# Fitting a minibinder to a carrier domain

The surface this binder covers is mostly helical, a patch of methionine, leucine and phenylalanine side chains mixed with polar and charged ones. It belongs to a carrier domain-containing protein from Alphaproteobacteria, and the 94-residue minibinder meets it mainly through helices 1 and 4.

The target sequence: MTDLTEWACTFVEQIDPSFSVLGKEARLGENLFTSGRLDSMALMNLLLEAEAQFGFTFTPEAFQDRRLQTIRGLAEVVENLKSVA

The starting binder: MNLHNSFFKLAFDAIFFVLYGEGPYEEVTEEDKKAIEEALEGKSDEVKAKVEEGVKVLEELYDAYKKNPGDKKKLHKYAFRLYQLYKEIAKLLN

Co-folded model of the target and the binder:
């Protein structure tokens, strides 16, 4: 689990403590929006805080990526952004 | 009413509809604009200017959607601008 994935899990747990009941792989793969775990505002805050915490900036292409709705997908998108920066 | 329940809600709903096809999508109403003006009471001129720009982007996005809902590049560009404005406003409020 990367530093970003651990951070994101904590972010979600602070909003919904029941998230911690899921096993690690289930947490990383849950679609945070369609499951009802986070609303649109919470998910946008997660993205904003991830930029600040991990020092990257979403490109328009990365921002439209549906993988941003899962913690695993977010980590994959961010890893790609950092590797080409 | 605060900015989260007025402007940010409108912006995030528009972003989610445009990017993912999820949630309702409606034109900004005069009632919405009144709620935004109330939420801006006491805010700096810079915050007011950014939010006003955001409302214009929301209106332009809606017009672009009505004109050509299949022009995904244009619609996504507006959605990304709304996210950028959200970041700028959030920074100013902190």
């Amino acid at each position: 689990m990367t530093d970003l994935t651990e951070w994101a899990c904590t972010f979600v747990e602070q909003i919904d403590p029941s998230f911690s009941v899921l096993g690690k792989e289930a947490r990383l793969g849950e679609n945070l929006f369609t499951s009802g775990r986070l609303d649109s505002m919470a998910l946008m805050n997660l993205l904003l805080e991830a930029e600040a915490q991990f020092g990257f900036t979403f490109t328009p292409e990365a921002f439209q990526d549906r993988r941003l709705q899962t913690i695993r997908g977010l980590a994959e998108v961010v890893e790609n952004l950092k590797s080409v920066a | 009413m605060n900015l989260h329940n007025s402007f940010f809600k409108l912006a995030f709903d528009a972003i989610f509809f445009v990017l993912y096809g999820e949630g309702p999508y409606e034109e900004v109403t005069e009632e919405d604009k009144k709620a935004i003006e109330e939420a801006l009471e006491g805010k700096s001129d810079e915050v007011k200017a950014k939010v006003e720009e955001g409302v214009k982007v929301l209106e332009e996005l809606y017009d672009a959607y009505k004109k050509n809902p299949g022009d995904k590049k244009k619609l996504h560009k507006y959605a990304f601008r709304l996210y950028q404005l959200y970041k700028e406003i959030a920074k100013l409020l902190n």

Every structure and binding outcome here is computed, and none is measured. Each round tests a mutation against the working design, the best variant so far.

## Round 1: Lys87 to Trp

Lys87, on binder helix 4, rests against target Leu48 and forms a salt bridge with target Glu51. Is tryptophan predicted to be a favourable change? No, strongly unfavourable. The binder can no longer be placed on the target with confidence, so new contacts are unknown. Lost charge pairing, added bulk or both may be responsible. Lys87 stays.

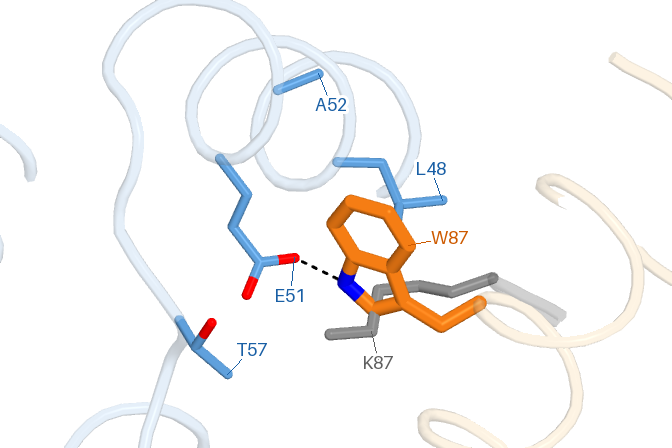
Lys87 to Trp near target Leu48 and Glu51, with the old side chain gray, the new one orange and target residues blue. Throughout, dashed lines are the polar contacts of just the one model drawn; the text follows the consensus of the predictions, so the two can differ.

## Round 2: Leu19 to Asn

On binder helix 1, Leu19 lies against target Phe63 and Gln64. Does asparagine weaken the modelled interaction? No, it tightens. Asn19 still touches Gln64 and hydrogen-bonds to the Phe63 backbone, while binder Glu22 reaches target Thr34. The amide probably helps by satisfying a backbone group that leucine cannot. Asn19 joins the working design.

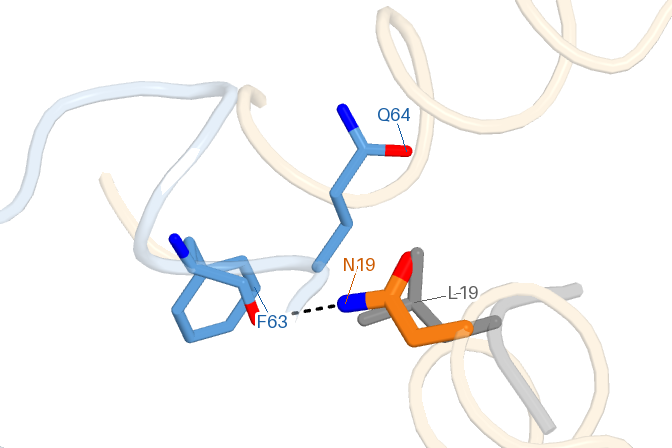
Leu19 to Asn beside target Phe63 and Gln64.

## Round 3: Tyr20 to Asn

Tyr20, on binder helix 1, contacts target Arg66 and Gln69 and hydrogen-bonds to the backbone of target Phe63. Does asparagine strengthen or weaken the predicted complex? It weakens it. Asn20 keeps a bond from its own backbone to Arg66 and adds a hydrogen bond to Gln69, but loses the packing and the Phe63 bond. A short amide seems unable to replace the ring, so Tyr20 stays.

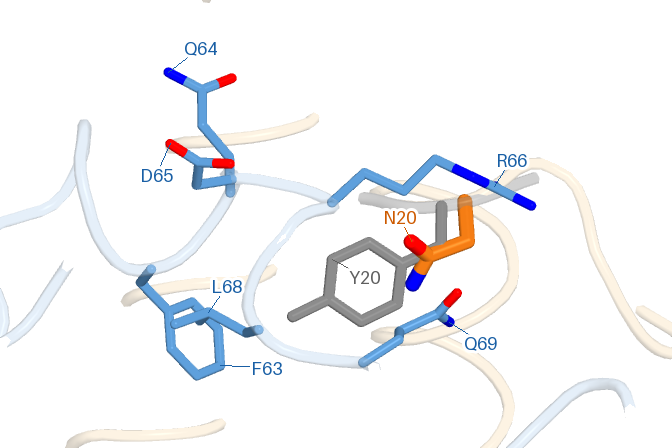
Tyr20 to Asn among target Phe63, Arg66 and Gln69.

## Round 4: Tyr86 to Ile

From binder helix 4, Tyr86 hydrogen-bonds to target Asn45 and leans on target Leu48. Does isoleucine favour predicted binding? It is about neutral. Ile86 only grazes Leu48, while contacts shift along binder helix 1, perhaps offsetting the loss. The working design keeps Tyr86.

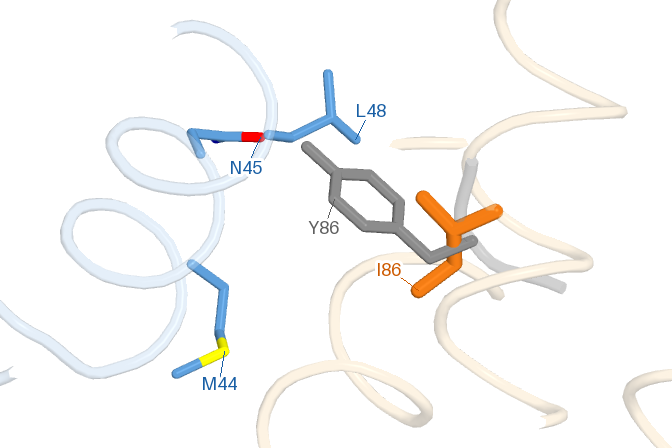
Tyr86 to Ile near target Met44, Asn45 and Leu48.

## Round 5: His4 to Tyr

His4, early in binder helix 1, touches target Met41. Does tyrosine weaken the computed interaction? No, it is essentially unaffected. Tyr4 meets the same methionine, suggesting that either ring serves. His4 remains.

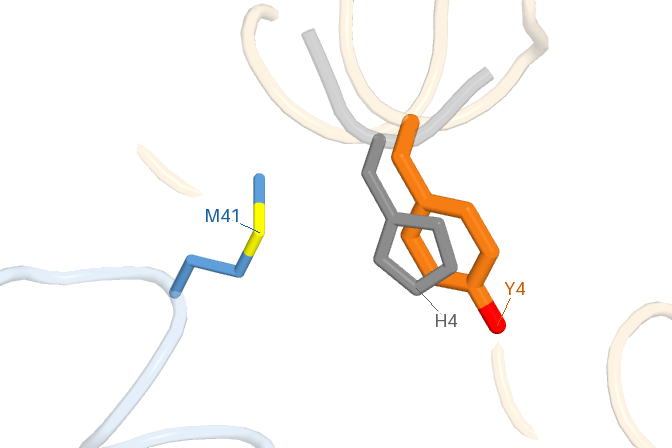
His4 to Tyr beside target Met41.

## Round 6: Phe16 to Val

Phe16, on binder helix 1, presses against target Phe33, Ser40, Leu43 and Met44. Does valine strengthen or weaken the modelled complex? It strengthens it greatly.

Val16 keeps only Phe33 and Ser40, and binder Tyr20 takes up the contact with Leu43. The smaller side chain may relieve crowding and let the helix settle. The gain comes even though Tyr20 loses its bond to target Phe63 and binder Glu22 loses a salt bridge to target Arg66. Val16 is carried forward.

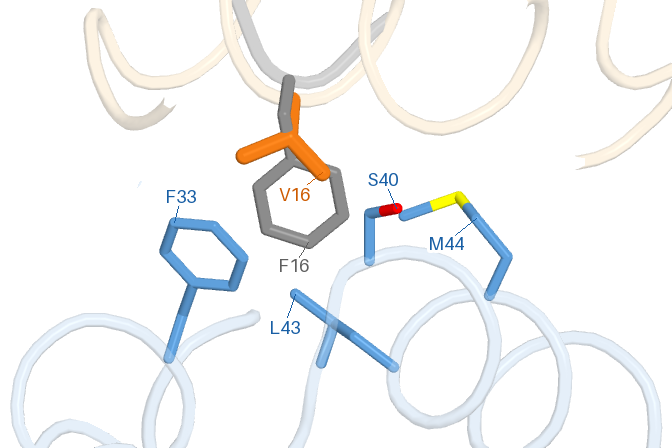
Phe16 to Val against target Phe33, Ser40, Leu43 and Met44.

## Round 7: Phe12 to Ala

A helical turn earlier, binder Phe12 covers target Ser40, Met41 and Met44. Is alanine favourable for predicted binding? Yes, it is. Ala12 retains Ser40 and Met41, and binder Lys9 now reaches Met41 too. Binder Asn19 settles against target Phe63, and binder Tyr20 regains its bond to that residue's backbone. Removing bulk plausibly improves the fit of these neighbours. Ala12 enters the working design.

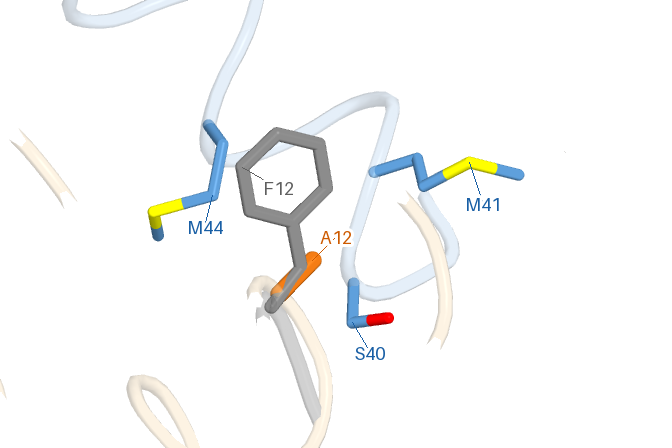
Phe12 to Ala beside target Ser40, Met41 and Met44.

## Round 8: Lys9 to Tyr

Lys9, on binder helix 1, lies along target Met41. Does tyrosine weaken the predicted interaction? No, it hardly changes. Tyr9 holds the same contact, with some reshuffling elsewhere. Lysine's hydrocarbon stretch apparently suits methionine as well as a ring does, and Lys9 stays.

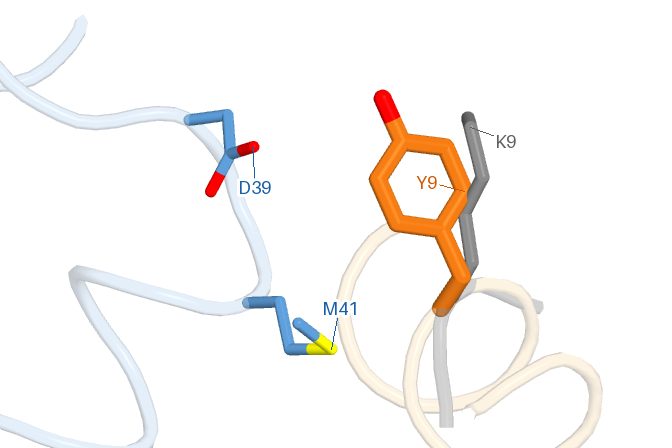
Lys9 to Tyr near target Asp39 and Met41.

## Round 9: His4 to Phe

Binder His4 by now only brushes target Met41. Does phenylalanine strengthen or weaken the computed complex? It does neither. Phe4 makes equally faint contact, probably too little for its hydrophobicity to matter. His4 is retained.

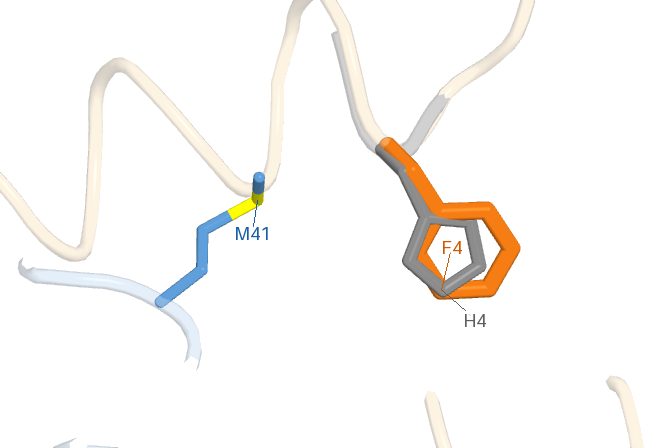
His4 to Phe near target Met41.

## Round 10: Phe80 to Trp

Phe80, on binder helix 4, nestles against target Phe58, Thr59, Pro60 and Phe63. Is tryptophan expected to favour binding? The prediction is neutral. Trp80 has the same partners, while binder Tyr83 loses touch with target Leu47. The larger ring appears to fit without adding anything useful, so Phe80 stays.

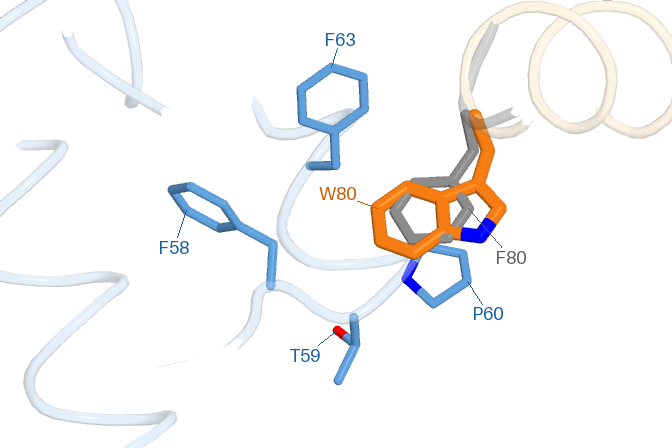
Phe80 to Trp against target Phe58, Thr59, Pro60 and Phe63.

## Round 11: Tyr20 to Phe

Binder Tyr20 now touches target Leu43, Asp65, Arg66 and Gln69, and bonds to the backbone of target Phe63. Does phenylalanine weaken the modelled interaction? No, it is much the same. Phe20 gives up Asp65 and the Phe63 bond but keeps the rest. Taken with round 3, although that used an earlier design, this suggests the ring matters more than the hydroxyl. Tyr20 remains.

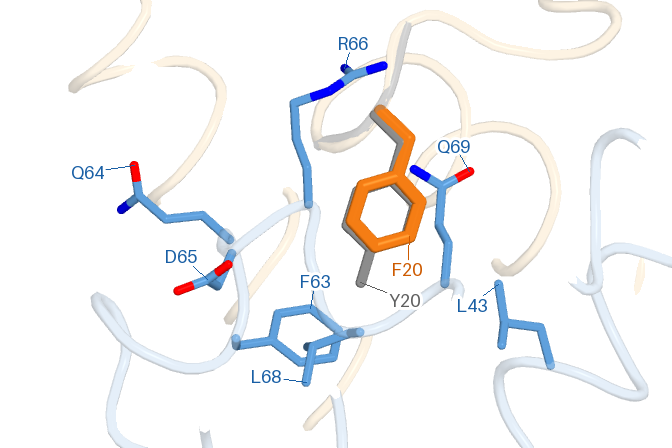
Tyr20 to Phe among target Leu43, Phe63, Arg66 and Gln69.

## Round 12: Glu22 to Gln

Glu22, in a binder loop, rests on target Phe33 and Thr34. Does glutamine strengthen or weaken the predicted complex? Neither. The similarly shaped Gln22 preserves these contacts, so the charge seems dispensable. The working design keeps Glu22.

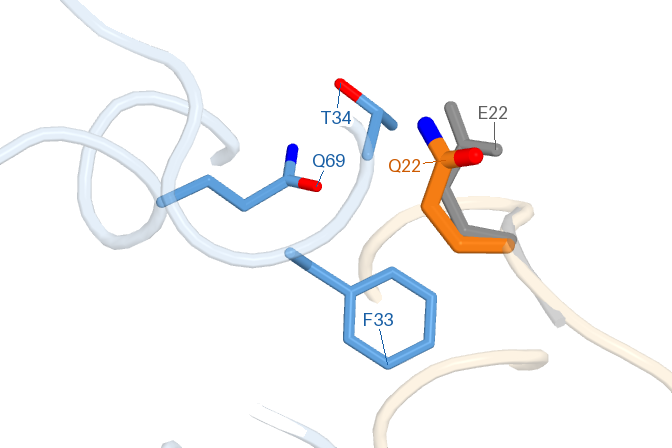
Glu22 to Gln beside target Phe33 and Thr34.

## Round 13: Tyr83 to Met

Tyr83, on binder helix 4, sits among target Leu47, Leu48, Glu51, Phe58 and Phe63, hydrogen-bonding to Glu51 and the Leu48 backbone. Is methionine favourable for computed binding? It is neither favourable nor harmful. Met83 touches only Leu48 and Phe63, without the hydrogen bonds. New contacts from binder Tyr20 to target Gln64 and Leu68 may compensate, but do not clearly explain the tolerance. Tyr83 stays.

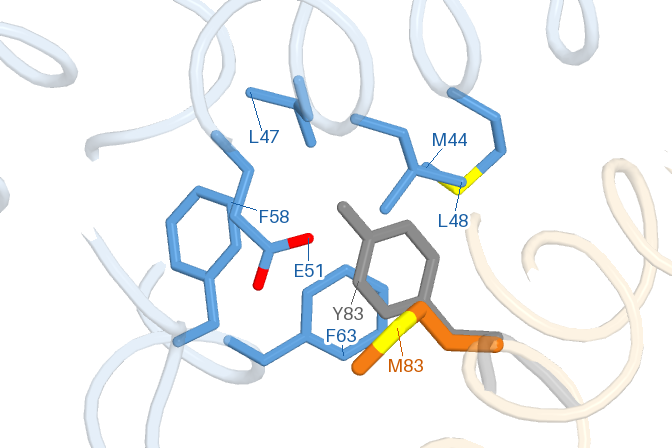
Tyr83 to Met among target Leu48, Glu51, Phe58 and Phe63.

## Round 14: Tyr83 to Phe

The same binder tyrosine bonds to target Leu48 and Glu51 through its hydroxyl. Does phenylalanine, which lacks that group, weaken the predicted interaction? No, it is essentially unchanged. Phe83 keeps the packing and adds target Met44, while binder Glu22 forms a salt bridge with target Arg66. As with methionine, hydrophobic contact appears sufficient. Tyr83 is kept.

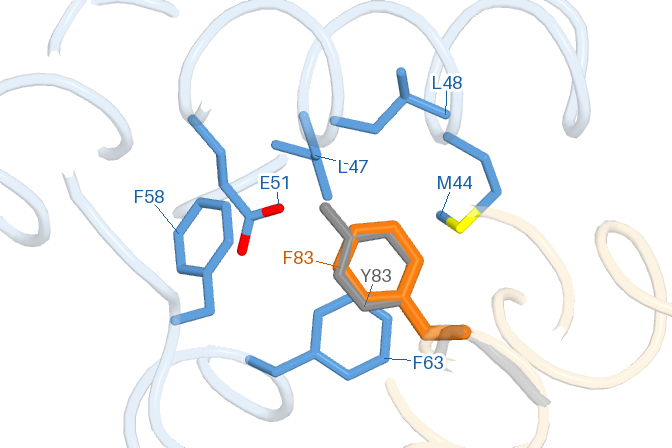
Tyr83 to Phe among target Met44, Leu48, Glu51 and Phe63.

## Round 15: Ala79 to Ser

Ala79, on binder helix 4, just skims target Phe63. Does serine strengthen or weaken the modelled complex? It does neither. Ser79 is similarly peripheral, and its hydroxyl seems to find no partner on the target. Ala79 remains.

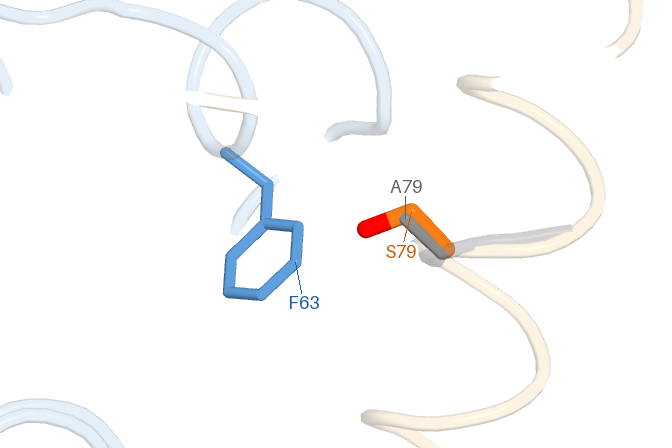
Ala79 to Ser near target Phe63.

## Round 16: Lys9 to Arg

Back on helix 1, binder Lys9 touches target Met41. Is arginine predicted to be favourable for binding? It is neutral. Arg9 keeps that contact and adds a salt bridge to target Asp39, whose benefit may be cancelled by the cost of shedding water and restraining a flexible side chain. Lys9 stays.

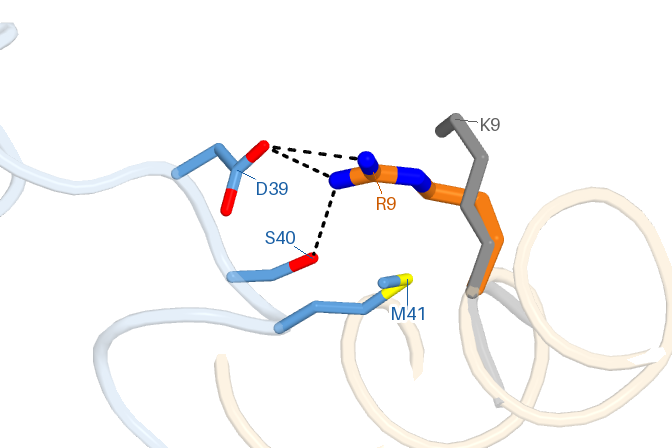
Lys9 to Arg beside target Asp39, Ser40 and Met41.

## What this target wants from a binder

The best design is the one from round 7, combining Leu19 to Asn, Phe16 to Val and Phe12 to Ala. It is predicted to bind far better than the start, with a confidently modelled interface.

Its sequence: MNLHNSFFKLAADAIVFVNYGEGPYEEVTEEDKKAIEEALEGKSDEVKAKVEEGVKVLEELYDAYKKNPGDKKKLHKYAFRLYQLYKEIAKLLN

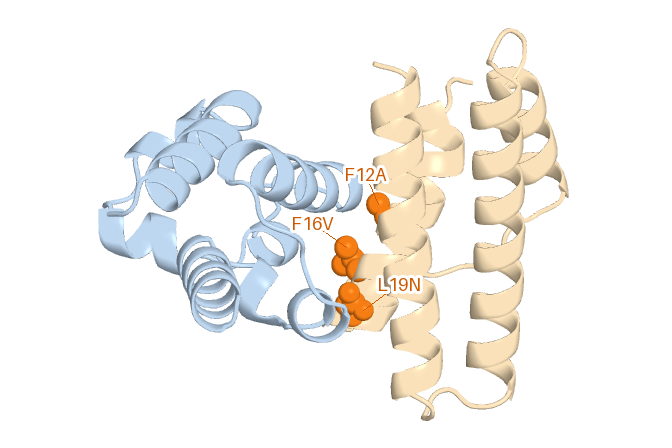
The final complex, with the target pale blue, the binder pale orange and side chains that differ from the start as orange spheres.

On binder helix 1, the predictions favour small side chains at positions 12 and 16, alanine and valine respectively, facing the target around Ser40. They prefer asparagine to leucine at 19, where it can bond to the backbone of target Phe63, and an aromatic ring at 20 against target Leu43, Arg66 and Gln69.

On binder helix 4, they favour keeping Lys87 opposite target Glu51. Phenylalanine or tryptophan serves at 80, and tyrosine, phenylalanine or methionine at 83, all offering hydrophobic surface to target Phe63 and its neighbours. The substitutions tried at binder positions 4, 9, 22, 79 and 86 make little predicted difference.

The choices to avoid in the binder, by these predictions, are phenylalanine at 12 or 16, asparagine at 20 and tryptophan at 87. A side chain that touches more of this target is not necessarily better, and leaving room for its neighbours appears to matter as well.